The target is a BAR domain-containing protein from spiders of the superfamily Araneoidea, and the sequence used here may be just one domain of it.

Target sequence: MDALKTKRKSLRTSFTATANKLKECLAKKEDAKDGDKLRALNSQLEDKFLRLDEIQNKISSLLLENTDTAAEYETDFQAAEDYRDNFLELINPS

The site is helical and draws on two stretches of the target. The first, from K5 to T16, is rich in positive charge. The second, from E72 to F87, mixes acidic and polar side chains with nonpolar and aromatic ones.

The binder is a nanobody of 113 residues, with binding loops CDR1, CDR2 and CDR3.

Starting sequence: QVQLQESGGGLVQPGGSLRLSCAASGTDLSLLYMGWYRQAPGKERELVASINSKGSPTYAESVEGRFTISRDNVKNTLYLQMNSLKPEDTAMYYCRDYMTDSWGQGTQVTVSS

Folding the sequences together gives this model.
């Protein structure tokens, strides 16, 4: 459990840093027109999302299997879903 | 790494008010999903309030209507406004960042006559 949470923390930190780079690029008109840079940042974010989803599934399963941590599952799930939803608009703007 | 530093605790009379602050540093984006917990002596740490990335709060029943969680993304600071304080609110109050599973060191709130 602790190893998976450490991996999730590291990957979320990396994802957030990359997401901030994308936001900065989009805020600067000259950078916002650089399609190769934007595609590279988006590809990095999508890869990290997939890896986060895999880690999250493992954490969720372990929380539900242990009576001592089952009560934590709902809060952990809501926070993970919120993290994902928060960045979906950045990757897929409407 | 995210570092969380709470402040604003202290000694207050019943019915009084305090405003807790949690300053976040060490990350580019740290204030997505955060919460306040408290732990009284001999009890387990309990969730008091949380706020999601869209600013939607959730409160424990025991504090709803009295406490208000809020966030300032410019200052990277989470707040807990505590009104109508009761002796049962006496606890160490902790800030948590759910995204990094990080905790602050805590700030003591004591409500006593």
């Amino acid at each position: 459990m602790d190893a998976l949470k450490t991996k999730r923390k590291s990957l979320r930190t990396s994802f957030t840093a990359t997401a901030n780079k994308l936001k900065e690029c989009l805020a600067k008109k000259e950078d916002a027109k650089d399609g190769d840079k934007l595609r590279a940042l988006n590809s990095q974010l999508e890869d990290k999302f997939l890896r986060l989803d895999e880690i999250q599934n493992k954490i969720s399963s372990l929380l539900l299997e242990n009576t001592d941590t089952a009560a934590e599952y709902e809060t952990d799930f809501q926070a993970a879903e919120d993290y994902r939803d928060n960045f979906l608009e950045l990757i897929n703007p409407s | 790494q995210v570092q969380l530093q709470e402040s604003g605790g202290g000694l207050v009379q019943p019915g009084g008010s305090l405003r807790l602050s949690c300053a976040a540093s060490g990350t580019d984006l740290s204030l997505l999903y955060m919460g306040w917990y408290r732990q009284a002596p001999g009890k387990e740490r309990e969730l008091v309030a949380s706020i999601n990335s869209k600013g939607s709060p959730t409160y424990a029943e025991s504090v709803e209507g009295r406490f208000t969680i809020s966030r300032d993304n410019v200052k990277n600071t989470l707040y807990l406004q505590m009104n109508s304080l009761k002796p049962e609110d006496t606890a160490m109050y902790y800030c948590r960042d759910y995204m990094t599973d990080s905790w602050g060191q805590g700030t003591q709130v004591t409500v006593s006559s």

Residues are numbered sequentially along each chain, not by an antibody scheme. All structures and binding outcomes here are computed, not measured. Each variant is built from the working design, the best so far, and compared with it.

## Variant 1: position 99

As far as predicted binding goes, changing M to D at position 99 is strongly detrimental. In the binder's CDR3, M99 lies against the target's A79 and Y83 and has a backbone hydrogen bond with its R12. The variant has no reliable binding pose. Aspartate is short and charged, so it probably makes a poor partner for a methyl group and an aromatic ring. The starting sequence remains the working design.

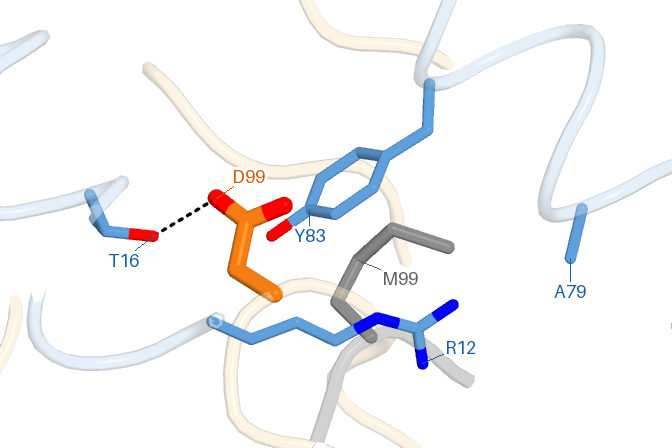
M to D at position 99 near target R12, A79 and Y83, with the old side chain gray, the new one orange and target residues blue. The close-ups each come from a single predicted structure, whose polar contacts are dashed; the text goes by what most predictions agree on, which may be fewer bonds.

## Variant 2: positions 98 and 100

With Y to W at position 98 and T to A at position 100, predicted binding goes down sharply. Both sit in CDR3, where Y98 rests on the target's T75 and A79 and has a backbone hydrogen bond with its R12, while T100 touches its K9. One side chain grows and the other shrinks, but without a dependable pose their effects cannot be separated. Neither change is kept.

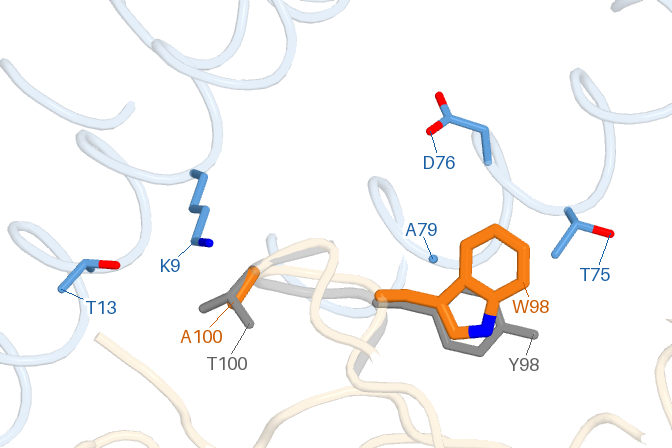
Y to W at position 98 and T to A at position 100, overlaid on the earlier pose near target K9, T75 and A79.

## Variant 3: positions 33 and 100

The variant with Y to N at position 33 and T to S at position 100 is expected to bind far worse. Y33, in CDR1, covers the target's Q78, A79 and D82. Asparagine offers much less surface, and serine lacks a methyl group that may help T100 meet the target's K9. Either loss could explain why no convincing complex emerges, and both changes are dropped.

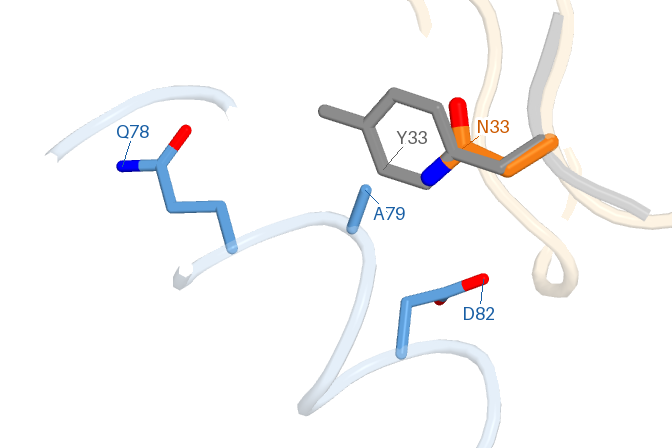
Y to N at position 33, overlaid on the earlier pose beside target Q78, A79 and D82.

## Variant 4: positions 33 and 53

For modelled binding, Y to F at position 33 together with S to Y at position 53 is very harmful. S53, in CDR2, hydrogen-bonds to the target's D82, with both backbone and side-chain bonding. Phenylalanine preserves the ring at 33, whereas tyrosine at 53 is much bulkier than serine. Crowding is a plausible cause, though there is no trustworthy pose to confirm it. The working design stands.

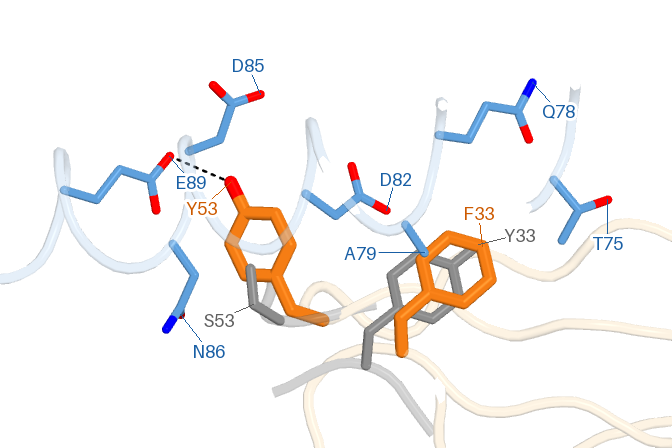
Y to F at position 33 and S to Y at position 53, with target Q78, A79, D82 and N86.

## Variant 5: positions 52 and 98

On changing N to Y at position 52 and Y to F at position 98, computed binding falls steeply. N52, in CDR2, only grazes the target's D82, so tyrosine may bring more bulk than fits. Phenylalanine at 98 removes the hydroxyl from the ring over the target's T75 and A79. The pose becomes uncertain, and the pair is discarded.

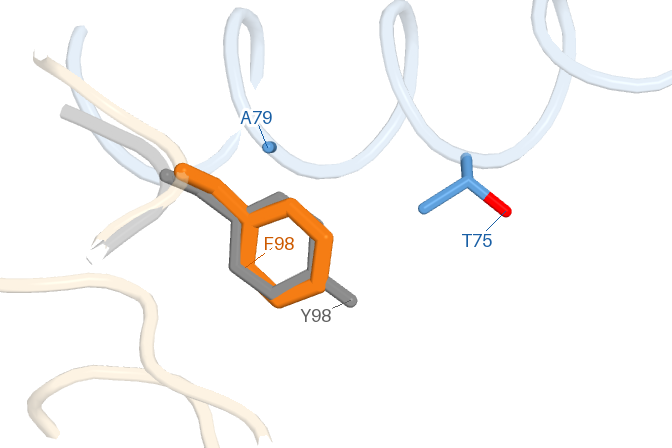
Y to F at position 98, overlaid on the earlier pose beside target T75 and A79.

## Variant 6: positions 32 and 99

The variant carrying L to T at position 32 and M to D at position 99 probably binds much worse, by prediction. L32, in CDR1, and M99 both lean on the target's Y83, and both become smaller and more polar. No credible pose remains. Aspartate at 99 had this effect alone, so little can be learned about threonine at 32. Neither is retained.

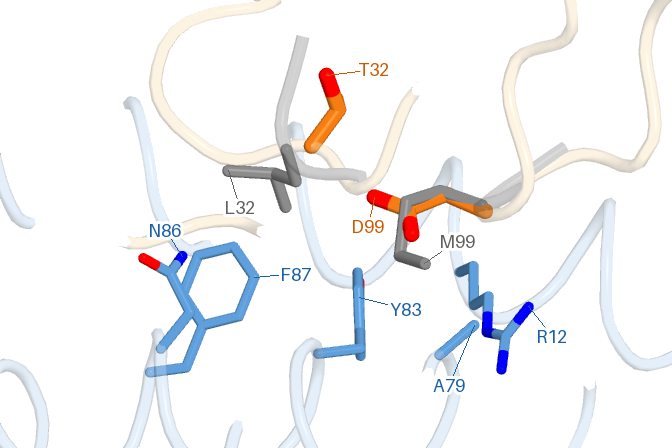
L to T at position 32 and M to D at position 99, overlaid on the earlier pose near target A79, Y83 and F87.

## Variant 7: positions 29 and 101

Where predicted binding is concerned, L to V at position 29 with A in place of D at position 101 is highly detrimental. L29, in CDR1, contacts the target's T16 and F87, and D101, in CDR3, forms a salt bridge with its R8. Valine has less reach, and alanine cannot pair with a charge. Either could contribute to the unsettled pose, and the working design is unchanged.

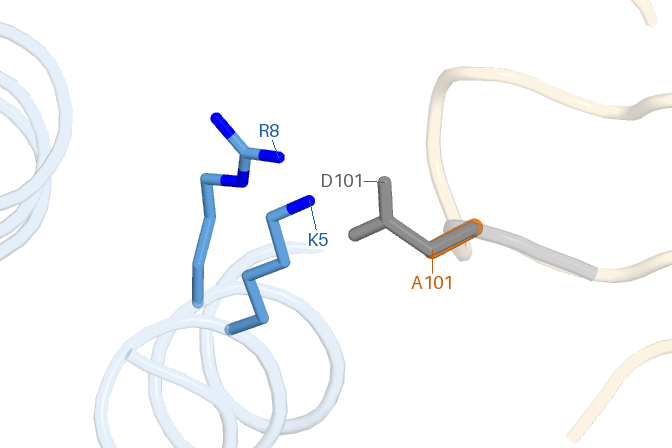
D to A at position 101, overlaid on the earlier pose near target K5 and R8.

## Variant 8: positions 53 and 98

With S to I at position 53 and Y to A at position 98, expected binding drops a long way. Isoleucine has no hydroxyl to offer the target's D82, and alanine removes the ring that covers its T75 and A79. A polar contact and a packing surface are thus at stake together. The variant finds no reliable pose and is set aside.

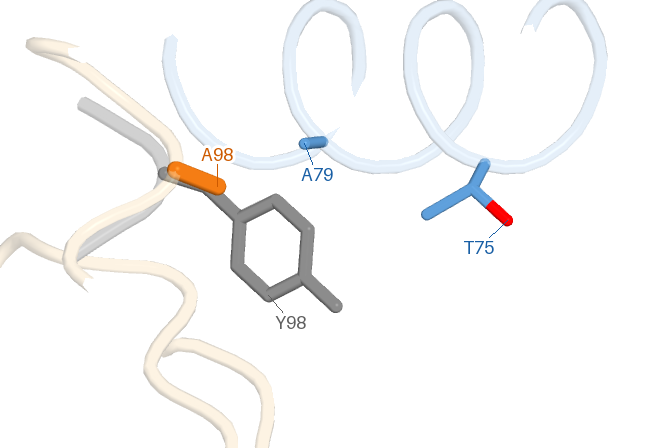
Y to A at position 98, overlaid on the earlier pose beside target T75 and A79.

## Variant 9: positions 98 and 99

The variant with Y to W at position 98 and M to I at position 99 is predicted to bind better. W98 still rests on the target's T75 and A79, I99 on its A79 and Y83, and both keep their backbone hydrogen bonds with its R12. The binder's T100 loses contact with the target's K9.

Since the two positions keep their partners, the gain may come from fit: tryptophan has a broader ring, and isoleucine is nonpolar like methionine but less flexible. Neither earns the credit alone. Tryptophan's presence here suggests that variant 2 suffered from alanine at 100, or that W98 needs I99 beside it. Both changes enter the working design.

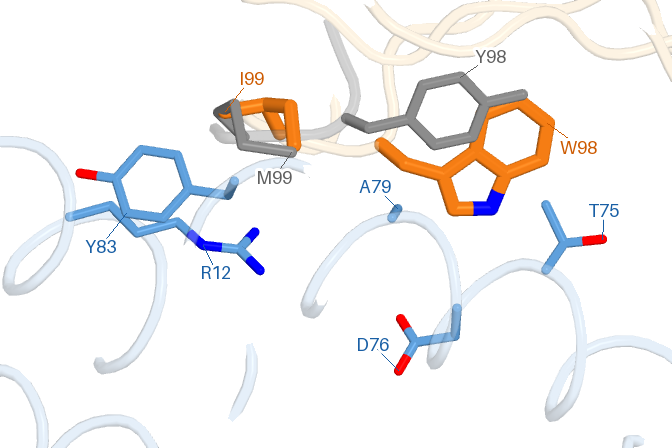
Y to W at position 98 and M to I at position 99, with target R12, T75, A79 and Y83.

## Variant 10: position 53

For computed binding, S to E at position 53 is severely detrimental. In the working design, S53 hydrogen-bonds to the target's N86 as well as its D82. Glutamate brings a longer, negative side chain toward that aspartate, and no dependable pose results. Repulsion may contribute, but tyrosine and isoleucine also appear in poorly predicted variants, so the shared problem may be losing a small hydrogen-bond donor. Serine stays.

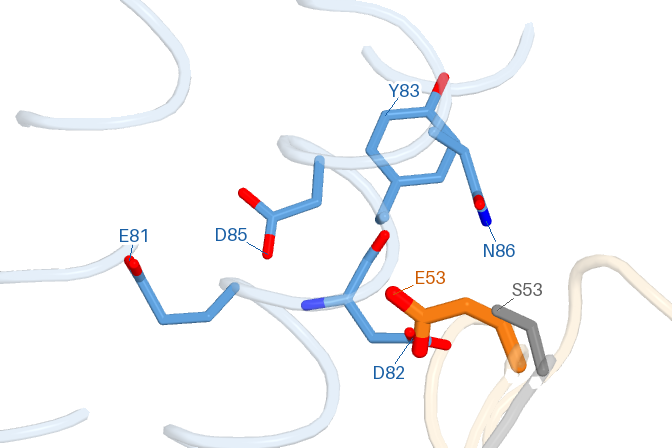
S to E at position 53, overlaid on the earlier pose near target D82, D85 and N86.

## Variant 11: position 29

When L changes to F at position 29, predicted binding goes up greatly. L29 no longer has a consistent contact with the target in the working design, and F29 has none either. Elsewhere, the binder's T100 regains its contact with the target's K9. These contacts do not explain so large a gain, though the ring might act indirectly by shaping CDR1. F29 joins W98 and I99 in the working design.

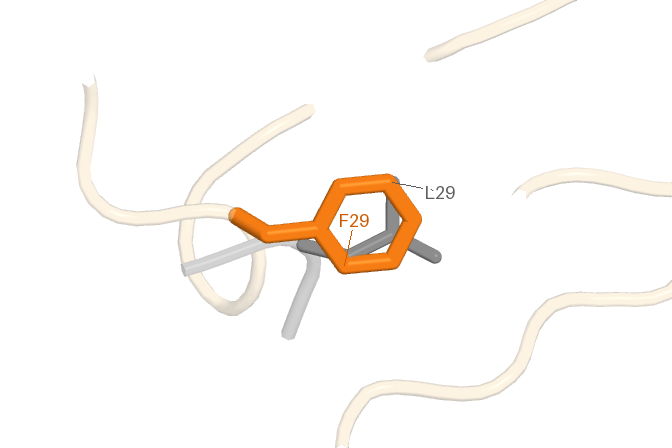
L to F at position 29, with no target residue near enough to be drawn.

## Variant 12: position 31

The variant with L to R at position 31 is expected to bind far worse. L31, in CDR1, sits against the target's N86 and F87, where a compact nonpolar side chain suits the phenyl ring. Arginine is long and charged, and probably disrupts that packing. The pose is no longer reliable, and leucine is kept.

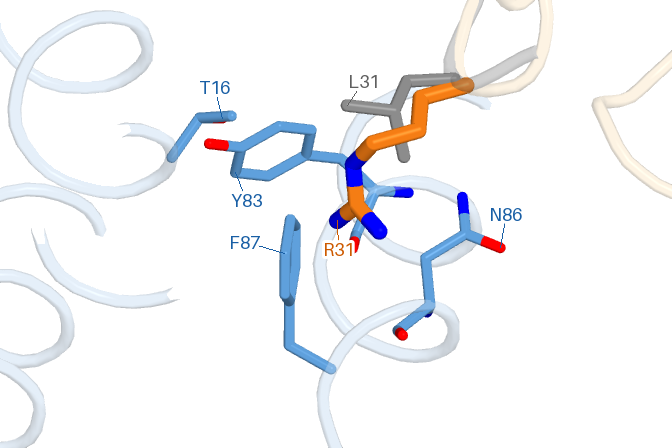
L to R at position 31, overlaid on the earlier pose beside target N86 and F87.

## Variant 13: positions 99 and 100

As far as modelled binding goes, I to V at position 99 with T to H at position 100 is very detrimental. V99 keeps the backbone hydrogen bond with the target's R12 and the contact with its Y83, but no longer reaches its A79. H100 touches the target's K9, as threonine did. Valine's missing carbon may leave a gap, although histidine could share the blame. Both changes are dropped.

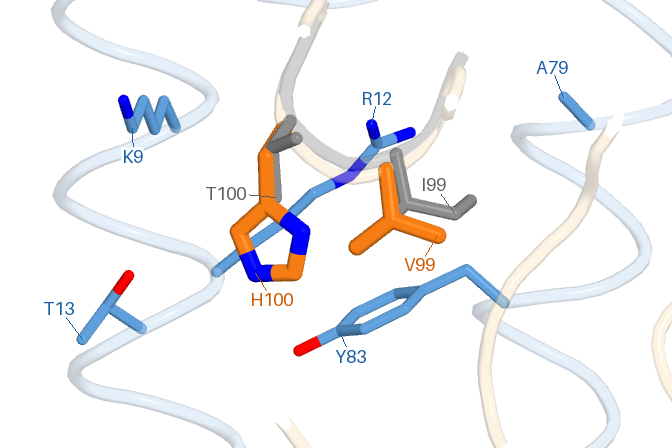
I to V at position 99 and T to H at position 100, with target K9, R12, A79 and Y83.

## Variant 14: positions 99 and 101

With I to P at position 99 and D to E at position 101, computed binding goes down heavily. Proline restricts the backbone and lacks an amide hydrogen, which could upset the bond with the target's R12. D101 touches the target's K5 and pairs with its R8, yet also lies near its negative D76, so a longer acid may shift that balance. No convincing pose is found, and neither change is kept.

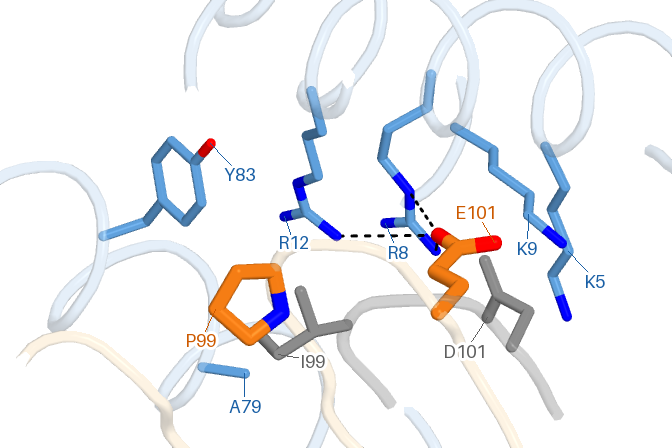
I to P at position 99 and D to E at position 101, with target K5, R8, R12 and Y83.

## Variant 15: position 56

The variant with S to G at position 56 is predicted to bind about equally. Neither residue at this CDR2 position makes lasting contact with the target, which is probably why removing the side chain matters little. The working design keeps serine.

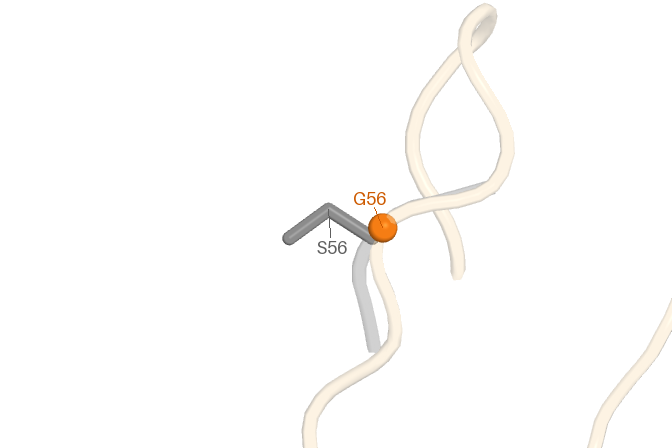
S to G at position 56, with no target residue within drawing range.

## Variant 16: positions 33 and 54

For predicted binding, Y to F at position 33 with K to R at position 54 is roughly neutral. F33 covers the target's T75, Q78, A79 and D82, just as Y33 does in the working design. In CDR2, K54 brushes the target's D82, D85 and N86, while R54 brushes only D85. The ring at 33 seems to matter more than its hydroxyl, pointing to tyrosine at 53 as the likelier trouble in variant 4. Neither change is adopted.

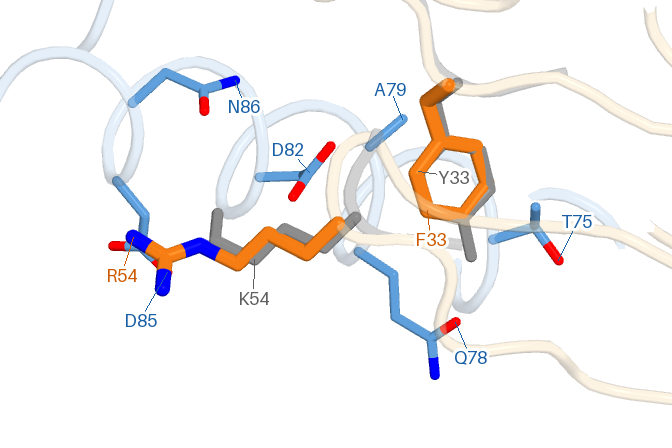
Y to F at position 33 and K to R at position 54, with target T75, Q78, A79, D82 and D85.

## Variant 17: positions 31 and 53

On changing L to D at position 31 and S to R at position 53, expected binding plunges. Aspartate puts a charge where leucine meets the target's F87. Arginine could in principle pair with the target's D82, but may be too large for serine's place. With no trustworthy pose, the cause remains unassigned, and both changes are discarded.

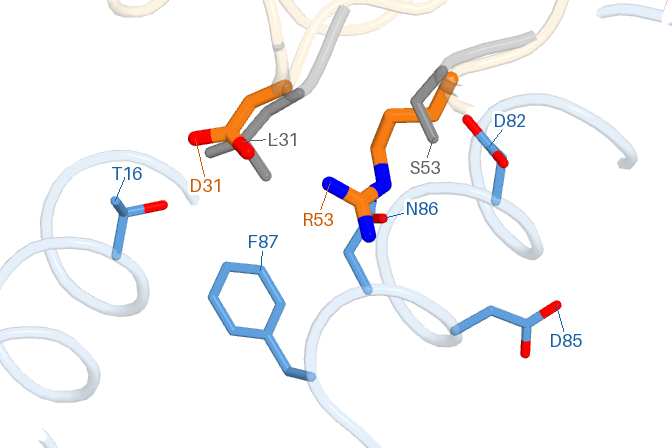
L to D at position 31 and S to R at position 53, overlaid on the earlier pose near target D82, N86 and F87.

## Variant 18: positions 33 and 52

The variant with Y to H at position 33 and N to Y at position 52 is modelled as binding much worse. Histidine offers a smaller, more polar ring to the target's T75, Q78, A79 and D82. N52 now rests against that same D82, where tyrosine may crowd it. As in variant 5, which also has Y52, the pose is uncertain, but neither variant isolates that change. The working design stands.

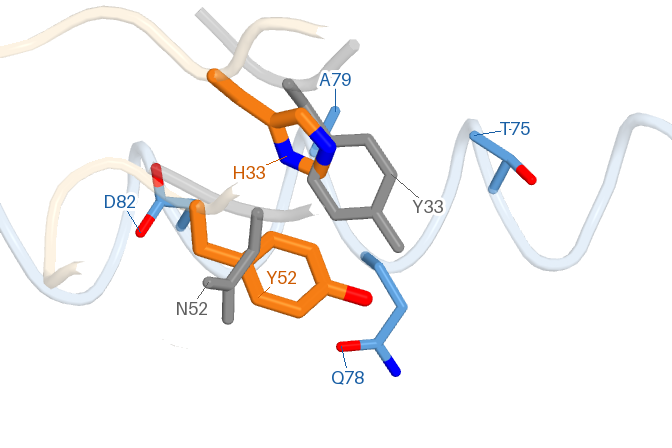
Y to H at position 33 and N to Y at position 52, with target T75, Q78, A79 and D82.

## What the target wants from a binder

The best design is variant 11, with L to F at position 29, Y to W at position 98 and M to I at position 99. It has a confidently modelled interface and is predicted to bind far better than the start.

Final sequence: QVQLQESGGGLVQPGGSLRLSCAASGTDFSLLYMGWYRQAPGKERELVASINSKGSPTYAESVEGRFTISRDNVKNTLYLQMNSLKPEDTAMYYCRDWITDSWGQGTQVTVSS

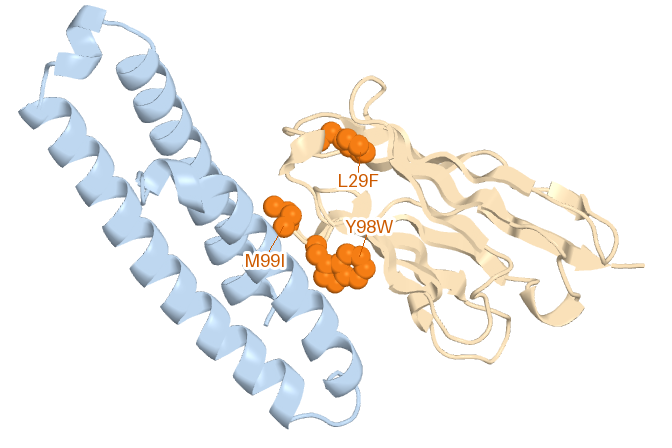
The final complex, with the target pale blue, the binder pale orange and the side chains that differ from the start as orange spheres.

The predictions favor aromatic and nonpolar side chains along the target's T75 to F87 stretch: W98 and I99 together over T75, A79 and Y83, tyrosine or phenylalanine at 33 over Q78 and A79, and L31 against F87. They also favor F29, despite its lack of steady contact.

Among the polar residues, they favor keeping the binder's small N52 and S53 at the target's D82, T100 at its K9, and D101 paired with its R8, along with the CDR3 backbone hydrogen bonds to its R12. Positions 52, 100 and 101 are changed only in pairs, so their needs are less certain.

The clearest things to avoid are aspartate at 99, arginine at 31 and glutamate at 53, each predicted to be very damaging alone. Bulk at 52 or 53 and smaller side chains at 33, 98 or 99 also look unfavorable, on the weaker evidence of paired changes.